Biochemist: The target is an RNA 2-O ribose methyltransferase substrate binding domain-containing protein from Thermodesulfobacteriota.

Target sequence: MTSFIYGINPVLEALKNNPQSIEKIWFDKNRLSGKKYQILEKAKKLGIPVKISEKLPPKIPAHLNTQGVVAYLLTFNYADLEDIVANWEKRSEVPLVVMLDEVEDPHNVGAIIRSADASGVHGVVIPKVRACEVTETVAKVSAGAVFNLPIAKVTNLKHALQFFKEKGLWVLGLTHKAEKSIYQLDLKIPLVLIVGNEGKGIRPGILEQCDFLAKIPMKGKVESLNVSVAAAIALFETQRQRSIF

Starting minibinder: MSKEKKERLRKLEELFERNMEAYKKLYDEMQEARKKDPDSEEYKELKKEFYELARKIRKILREYKKVERE

Backbone model:
């Protein structure tokens, strides 16, 4: 099902308030004037694909008063764990999955998802409770990355970890209390990376499920990094080892 | 730690490394078979072998952790 909005003012409001939900914008070639140039300019600045043509796109009812502009909307749906498996199998890549253990701040969740997309992660797993859902705020902070990779919401993180372990993935917990640095571990293996709560870190029951623990070594006086920063460093080091960059 | 414990850990480390090397090779073979035909019997058999080897290695790692605590 294709979702869309139409008309000058509705499209302009979508660009203003929720641009990351827009897949592409169609313009009628013969009706480009006034505020539609404003829409076109904003779309180009935001990197939103634009199509200009004389013919009304398929599946837009001819009786609608589009005013010569239609915005197609992305739809967000949570994935199943099997969708994450299908993603790495279709891409023929060594799996990399990120799991958020009670990361509650939408800014951290959005930033982690953005980094996961940018680094080529195959899926993100979040718990159903004591967590931040994929909201409009998360989508905005992620710069729309929530639409680019499968995100699964699960009732029990331990069950999800067992699922991935049975698929041959190894579980790495990122904690500043670990003995080994991420730079000392072989990250070229099928991997689930776990990051934890902003204050408490990874829960003890989840730590018990980890095959390896790693830290990011630091020289200063602070004892830990913001969780989204730590995740990004670990993800890009993983892909550096895999010769992706 | 006792001499006996050190020898058990060393043997488990050797077993882990040998099986991990085989695991990485099997993963590459599995991916090559998938690229040719993701519906092939060859790919399905390699995938089954890969999952079984991963389970074996995880048992070795669990045994290592158990001995380490003794």
């Amino acid at each position: 099902m294709t979702s869309f909005i139409y008309g000058i003012n509705p499209v302009l409001e979508a660009l203003k308030n929720n641009p990351q939900s827009i897949e592409k914008i169609w313009f009628d070639k013969n009706r480009l004037s006034g505020k539609k140039y404003q829409i076109l300019e904003k779309a180009k600045k935001l990197g939103i694909p634009v199509k200009i043509s004389e013919k009304l796109p398929p599946k837009i009812p001819a009786h609608l008063n589009t005013q010569g502009v239609v915005a197609y909307l992305l739809t967000f749906n949570y994935a199943d764990l099997e969708d994450i498996v299908a993603n790495w199998e279709k891409r023929s890549e060594v799996p990399l999955v990120v799991m958020l253990d009670e990361v509650e701040d939408p800014h951290n969740v959005g930033a982690i998802i953005r980094s996961a997309d940018a680094s080529g992660v195959h899926g993100v797993v979040i718990p159903k409770v004591r967590a931040c859902e994929v909201t409009e705020t998360v989508a905005k902070v992620s710069a729309g990355a929530v639409f680019n990779l499968p995100i699964a919401k699960v009732t029990n993180l331990k069950h999800a970890l067992q699922f991935f372990k049975e698929k041959g993935l190894w579980v790495l917990g990122l904690t500043h209390k670990a003995e080994k640095s991420i730079y000392q571990l072989d990250l070229k293996i099928p991997l689930v990376l776990i990051v934890g709560n902003e204050g408490k870190g990874i829960r003890p029951g989840i730590l018990e499920q980890c095959d390896f623990l790693a830290k990011i070594p630091m020289k200063g006086k602070v004892e830990s990094l913001n969780v989204s920063v730590a995740a990004a460093i670990a993800l890009f080091e993983t892909q550096r080892q895999r010769s992706i960059f | 730690m006792s001499k006996e414990k050190k020898e058990r850990l060393r043997k488990l480390e050797e077993l882990f490394e040998r099986n991990m090397e085989a695991y990485k090779k099997l993963y590459d073979e599995m991916q090559e078979a998938r690229k040719k035909d993701p519906d092939s019997e060859e790919y399905k058999e390699l995938k089954k072998e890969f999952y079984e080897l991963a389970r074996k290695i995880r048992k070795i790692l669990r045994e290592y952790k158990k001995v380490e605590r003794e």

Structural biologist: Every structure and binding outcome here is computed rather than measured.

Biochemist: What do the binder mutations Ala22Lys and Gln31Leu do? In helix 1, Ala22 has no steady contact and Gln31 grazes the target's Ser92.

Structural biologist: They give a better predicted binder, which becomes the incumbent. Lys22 stays uninvolved, while Leu31 packs against Ser92. That closer fit may explain the gain, though neither mutation is tested alone.

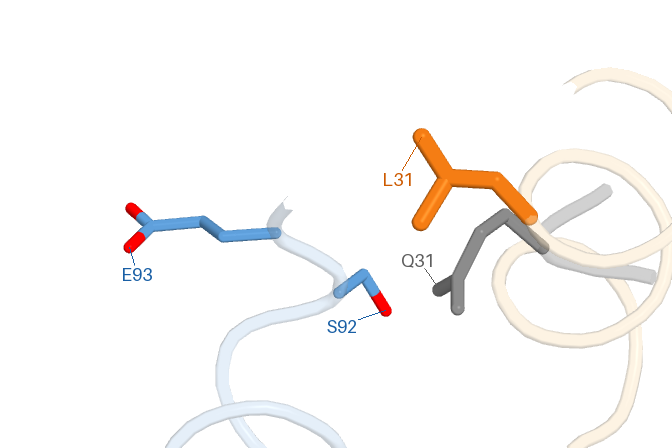
Gln31Leu near Ser92 and Glu93, with the old side chain gray, the new orange and target residues blue. Dashes in these pictures mark polar contacts in a single prediction; the text follows the consensus of the predictions, so the two can differ.

Biochemist: And Tyr23His with Tyr27Ala? Tyr23 hydrogen-bonds to the target's Trp170 and Gly168 backbone. Tyr27 bonds to its Glu93 backbone and rests on Val94, Pro95 and Pro190.

Structural biologist: The pair is predicted to be very harmful. No reliable pose emerges, plausibly because smaller side chains cannot replace the tyrosines' broad packing and hydroxyl groups.

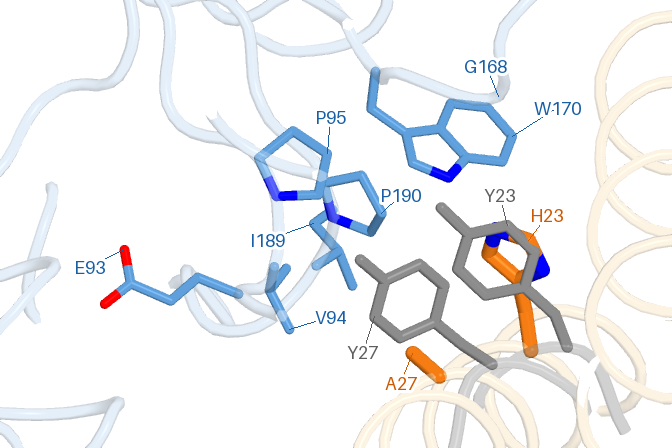
Tyr23His and Tyr27Ala with the target's Glu93, Pro95, Gly168, Trp170 and Pro190.

Biochemist: What about Arg58Trp and Lys65Leu in helix 2? Arg58 lies against the target's Lys165 and Trp170, bonds to the Leu169 backbone and salt-bridges Asp211. Lys65 bonds to the Cys210 and Asp211 backbone.

Structural biologist: This is a far poorer predicted binder, and its placement is uncertain. Hydrophobic replacements probably leave those polar partners unsatisfied.

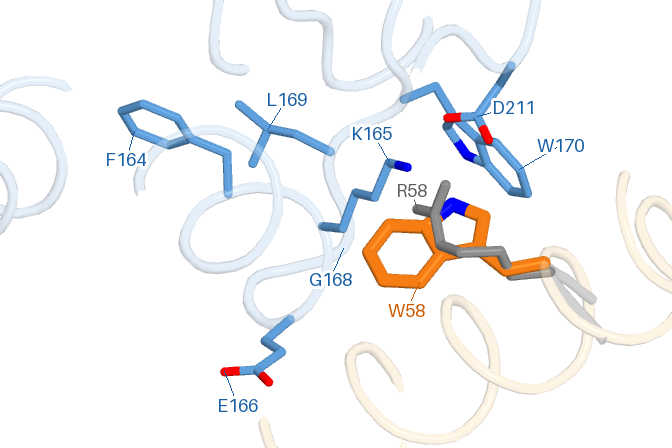
Arg58Trp, laid onto the earlier pose, near the target's Lys165, Leu169, Trp170 and Asp211.

Biochemist: How about Glu45Arg and Ile57Ala? Glu45 makes no lasting contact, and Ile57 packs against the target's Trp170.

Structural biologist: Together they are predicted to be very helpful, and both carry forward. Arg45 remains uninvolved. Ala57 still touches Trp170, and the binder's Phe16 now joins it, suggesting that less bulk lets the tryptophan nestle between the helices.

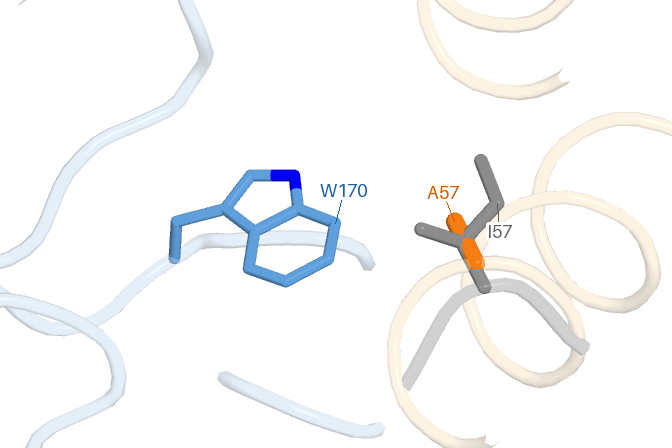
Ile57Ala beside the target's Trp170.

Biochemist: Suppose we take Lys35Leu and Ala57Phe, where the old residues touch the target's Ser92 and Trp170, respectively.

Structural biologist: That makes a much poorer predicted binder. Both contacts persist, but the binder's Phe16 loses Trp170. A ring at 57 may crowd the site, although Leu35 could also contribute.

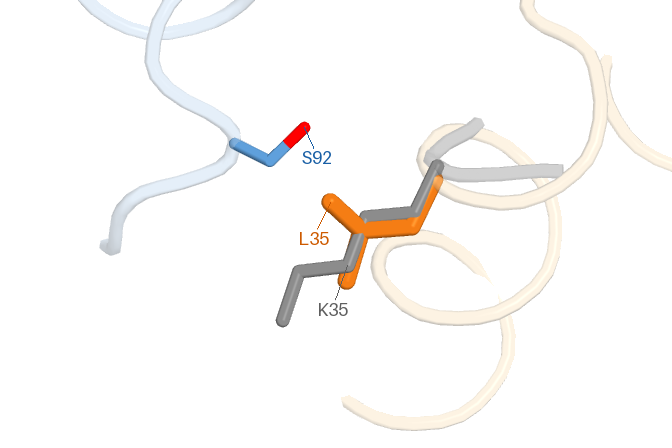
Lys35Leu beside the target's Ser92.

Biochemist: And Tyr27Asn with Arg58Glu? Tyr27 covers the target's Pro95 and Pro190, while Arg58 pairs with Asp211.

Structural biologist: They are predicted to be severely harmful, leaving no trustworthy pose. Asparagine offers the prolines little surface, and glutamate would likely repel Asp211.

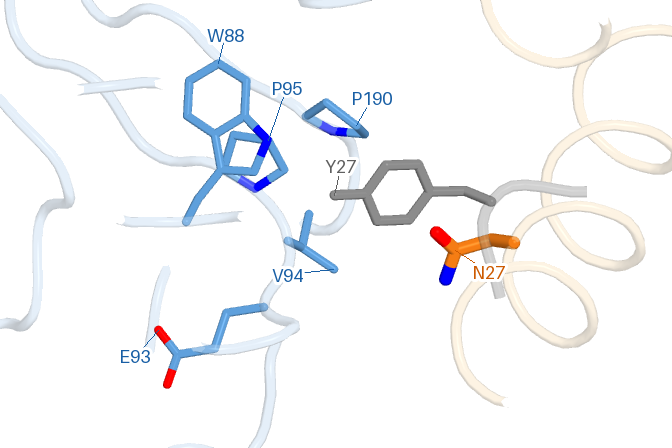
Tyr27Asn, laid onto the earlier pose, near the target's Glu93, Val94, Pro95 and Pro190.

Biochemist: What of Arg34Lys and Lys65Asn? They currently hydrogen-bond to the target's backbone at Glu89 and Asp211, respectively.

Structural biologist: The mutant is a far poorer predicted binder. Lys34 salt-bridges Glu89, but both backbone bonds vanish, as does the contact between the binder's Lys35 and the target's Ser92. The new charge pair apparently cannot compensate.

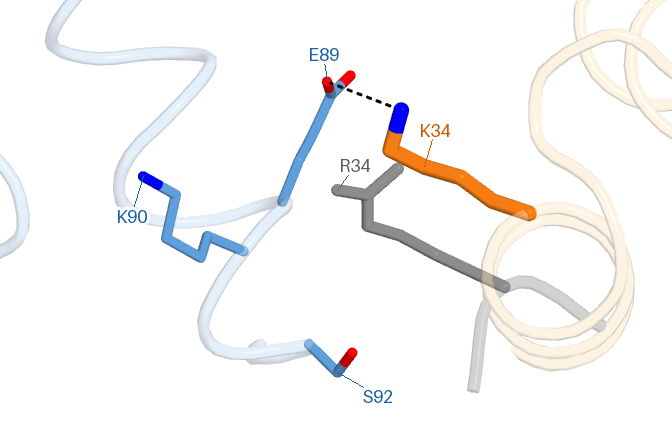
Arg34Lys near the target's Glu89, Lys90 and Ser92.

Biochemist: Consider Tyr27Trp and Ala54Leu. Tyr27 bonds to the target's Glu93 backbone beside the prolines, and Ala54 only brushes Gly168 and Trp170.

Structural biologist: This combination is predicted to be harmful. Trp27 keeps the prolines but loses Glu93 and Val94, while Leu54 packs against Gly168 and Trp170. Binder residues 31, 34 and 35 lose contacts with the target's Glu89 or Ser92, so the extra bulk may shift helix 1.

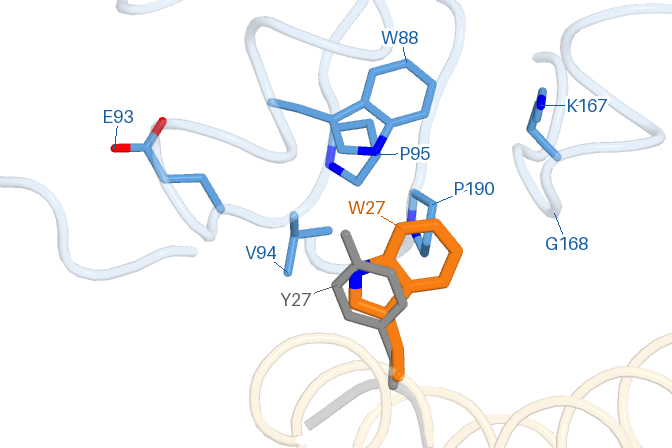
Tyr27Trp among the target's Glu93, Pro95, Gly168 and Pro190.

Biochemist: And Lys47Arg with Arg58His? The old residues form salt bridges to the target's Glu89 and Asp211, respectively.

Structural biologist: They are predicted to be harmless, with no real gain, so the incumbent stays. Both bridges disappear, but His58 keeps the Leu169 backbone bond and the packing on Lys165 and Trp170. Those may matter more than the charge.

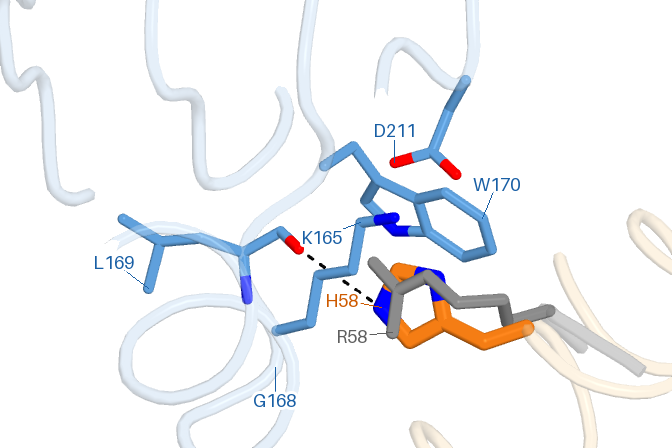
Arg58His near the target's Lys165, Leu169, Trp170 and Asp211.

Biochemist: What happens with Phe50Val and Tyr51Arg? Phe50 rests on the target's Gly168, and Tyr51 on Lys167.

Structural biologist: We get a better predicted binder and a new incumbent. Val50 loses contact. Arg51 stays against Lys167 despite the like charge and salt-bridges Glu89, while the binder's Arg55 pairs with the target's Glu166. These bridges may outweigh the losses, which include Tyr27's bond to the target's Glu93.

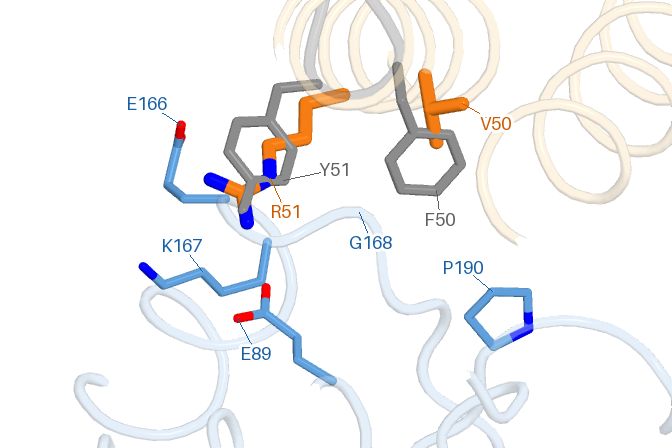
Phe50Val and Tyr51Arg near the target's Glu89, Glu166, Lys167 and Gly168.

Biochemist: How do Arg34Met and Arg58Ser fare? Arg34 hydrogen-bonds to the target's Ser92 and Glu89 backbone, and Arg58 to the Leu169 backbone.

Structural biologist: They are predicted to be strongly harmful. Met34 merely touches Ser92, and Ser58 only Trp170. The binder's Tyr23 also loses its bond to the target's Gly168. Methionine cannot donate hydrogen bonds, and serine is probably too short.

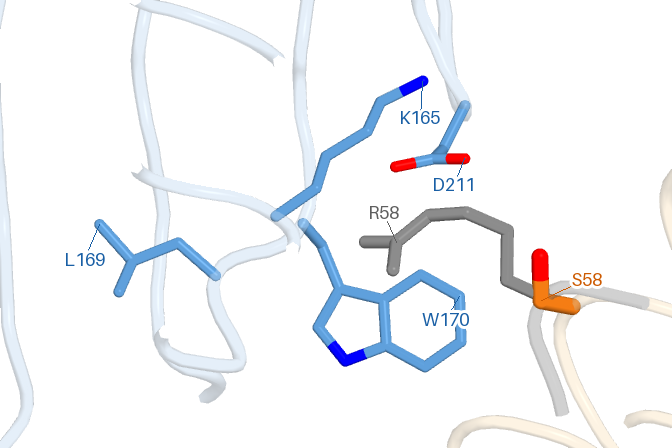
Arg58Ser near the target's Lys165, Leu169, Trp170 and Asp211.

Biochemist: And Arg51Asp with Arg58Tyr, where the arginines pair with the target's Glu89 and Asp211?

Structural biologist: The result is a much poorer predicted binder. Asp51 makes no steady contact, perhaps repelled by Glu89, and Tyr58 retains only Trp170. Aromatic packing without the Leu169 bond seems insufficient, though the blame may be shared.

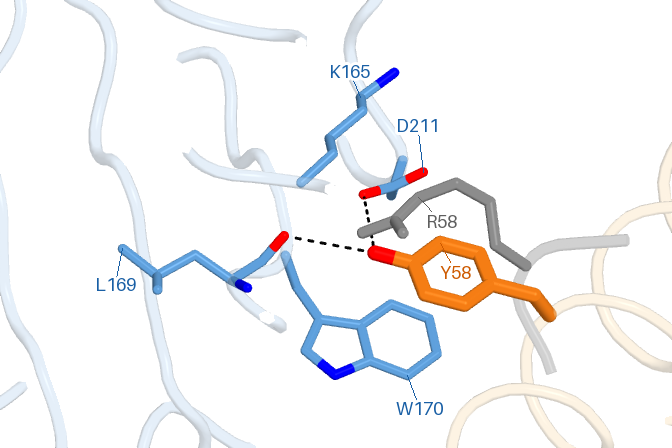
Arg58Tyr near the target's Lys165, Leu169, Trp170 and Asp211.

Biochemist: What about Leu31Ala and Lys35Asn? Both old residues lean on the target's Ser92, and Leu31 also on Glu93.

Structural biologist: These mutations are predicted to be very harmful. Asn35 gains a hydrogen bond to Ser92, but Ala31 no longer reaches the loop, which suggests that packing here counts for more.

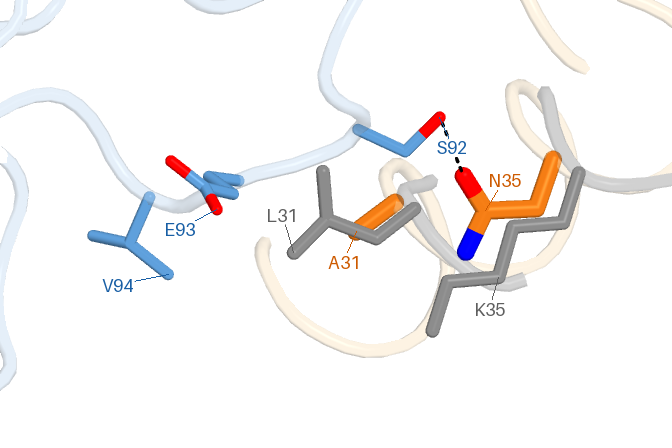
Leu31Ala and Lys35Asn near the target's Ser92, Glu93 and Val94.

Biochemist: Then Lys24Tyr and Leu31Trp? Lys24 salt-bridges the target's Asp186 and touches Ile189, while Leu31 meets Ser92 and Glu93.

Structural biologist: That is a far poorer predicted binder. Tyr24 keeps both neighbors without the bridge, and Trp31 adds Val94. Meanwhile, the binder's Phe16 loses the target's Trp170, and Tyr23 loses Gly168 and Pro190. The larger rings may unseat helix 1.

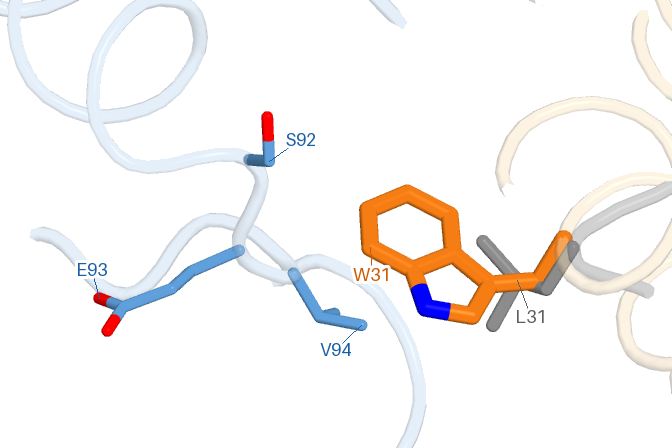
Leu31Trp near the target's Ser92, Glu93 and Val94, with the old binder laid onto the new pose.

Biochemist: And Lys11Glu with Glu68Leu? Neither old residue steadily touches the target.

Structural biologist: They are predicted to be harmless, and the incumbent remains. Both stay out of contact, which probably explains the tolerance, although the binder's Arg55 loses its bridge to the target's Glu166.

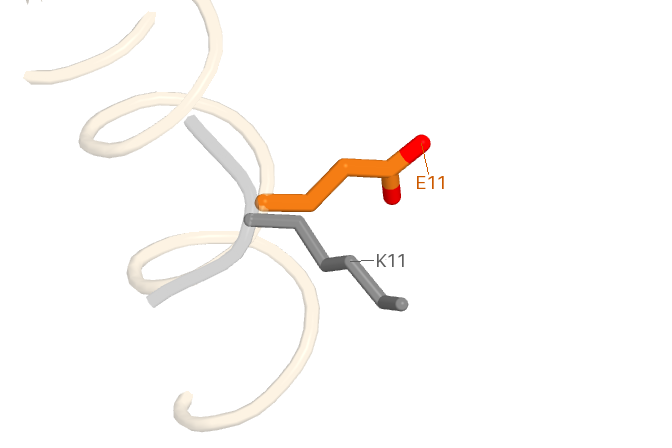
Lys11Glu, with no target residue close enough to draw.

Biochemist: What do Arg34Asn and Ala57Val do? Arg34 bonds to the target's Ser92 and Glu89 backbone, and Ala57 touches Trp170.

Structural biologist: The mutant is about as good a predicted binder, so it doesn't displace the incumbent. Asn34 keeps both hydrogen bonds, apparently needing no charge. Val57 touches Trp170 while the binder's Phe16 loses it, so that loss alone need not be costly.

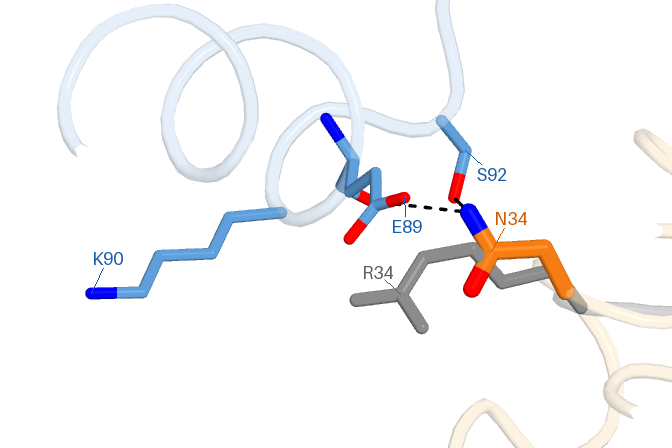
Arg34Asn near the target's Glu89, Lys90 and Ser92.

Biochemist: And Phe16Val with Leu31Lys? Phe16 packs against the target's Trp170 and Phe212, and Leu31 against Ser92 and Glu93.

Structural biologist: The pair is predicted to be very harmful. Val16 loses both aromatic partners, and Lys31 only skims the loop. Weaker packing at two separate spots is the likely cause.

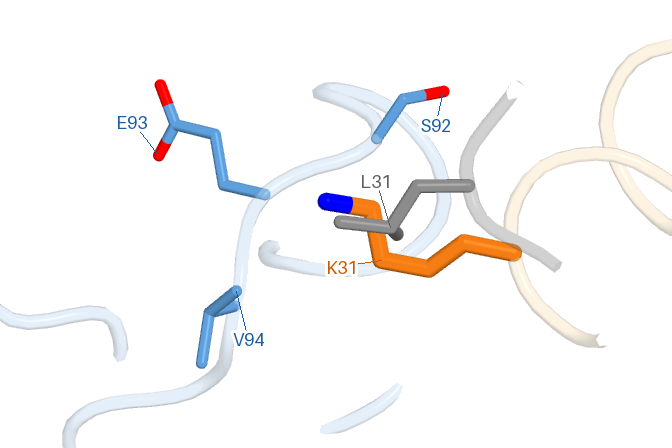
Leu31Lys near the target's Ser92, Glu93 and Val94.

Biochemist: Which design comes out best overall?

Structural biologist: The one carrying Ala22Lys, Gln31Leu, Glu45Arg, Phe50Val, Tyr51Arg and Ile57Ala. It is a far better predicted binder than the start, with a confidently modelled interface.

Its sequence: MSKEKKERLRKLEELFERNMEKYKKLYDEMLEARKKDPDSEEYKRLKKEVRELARKARKILREYKKVERE

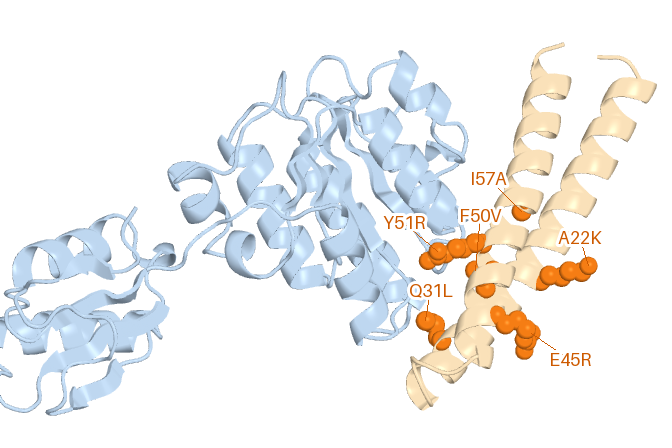
The whole final complex, with the target pale blue, the binder pale orange and side chains differing from the start as orange spheres.

Biochemist: So what does this target want from a binder?

Structural biologist: Mutations come in pairs, so individual roles are inferred. The predictions favor surrounding the target's Trp170 with binder Phe16, Met20, Tyr23 and a small residue at 57. Binder Tyr27 suits the target's Pro95 and Pro190, and Leu31 fits its Ser92 loop.

They also favor hydrogen-bond donors that reach the target's backbone: binder Arg or Asn at 34 for Glu89, Arg or His at 58 for Leu169, and Lys65 for Cys210 and Asp211. Binder Lys24 and Arg51 complement the target's Asp186 and Glu89. They disfavor shrinking the two tyrosines, adding bulky rings at binder positions 24, 31 or 57, placing acids at 51 or 58, and giving up those backbone bonds at 34 and 58.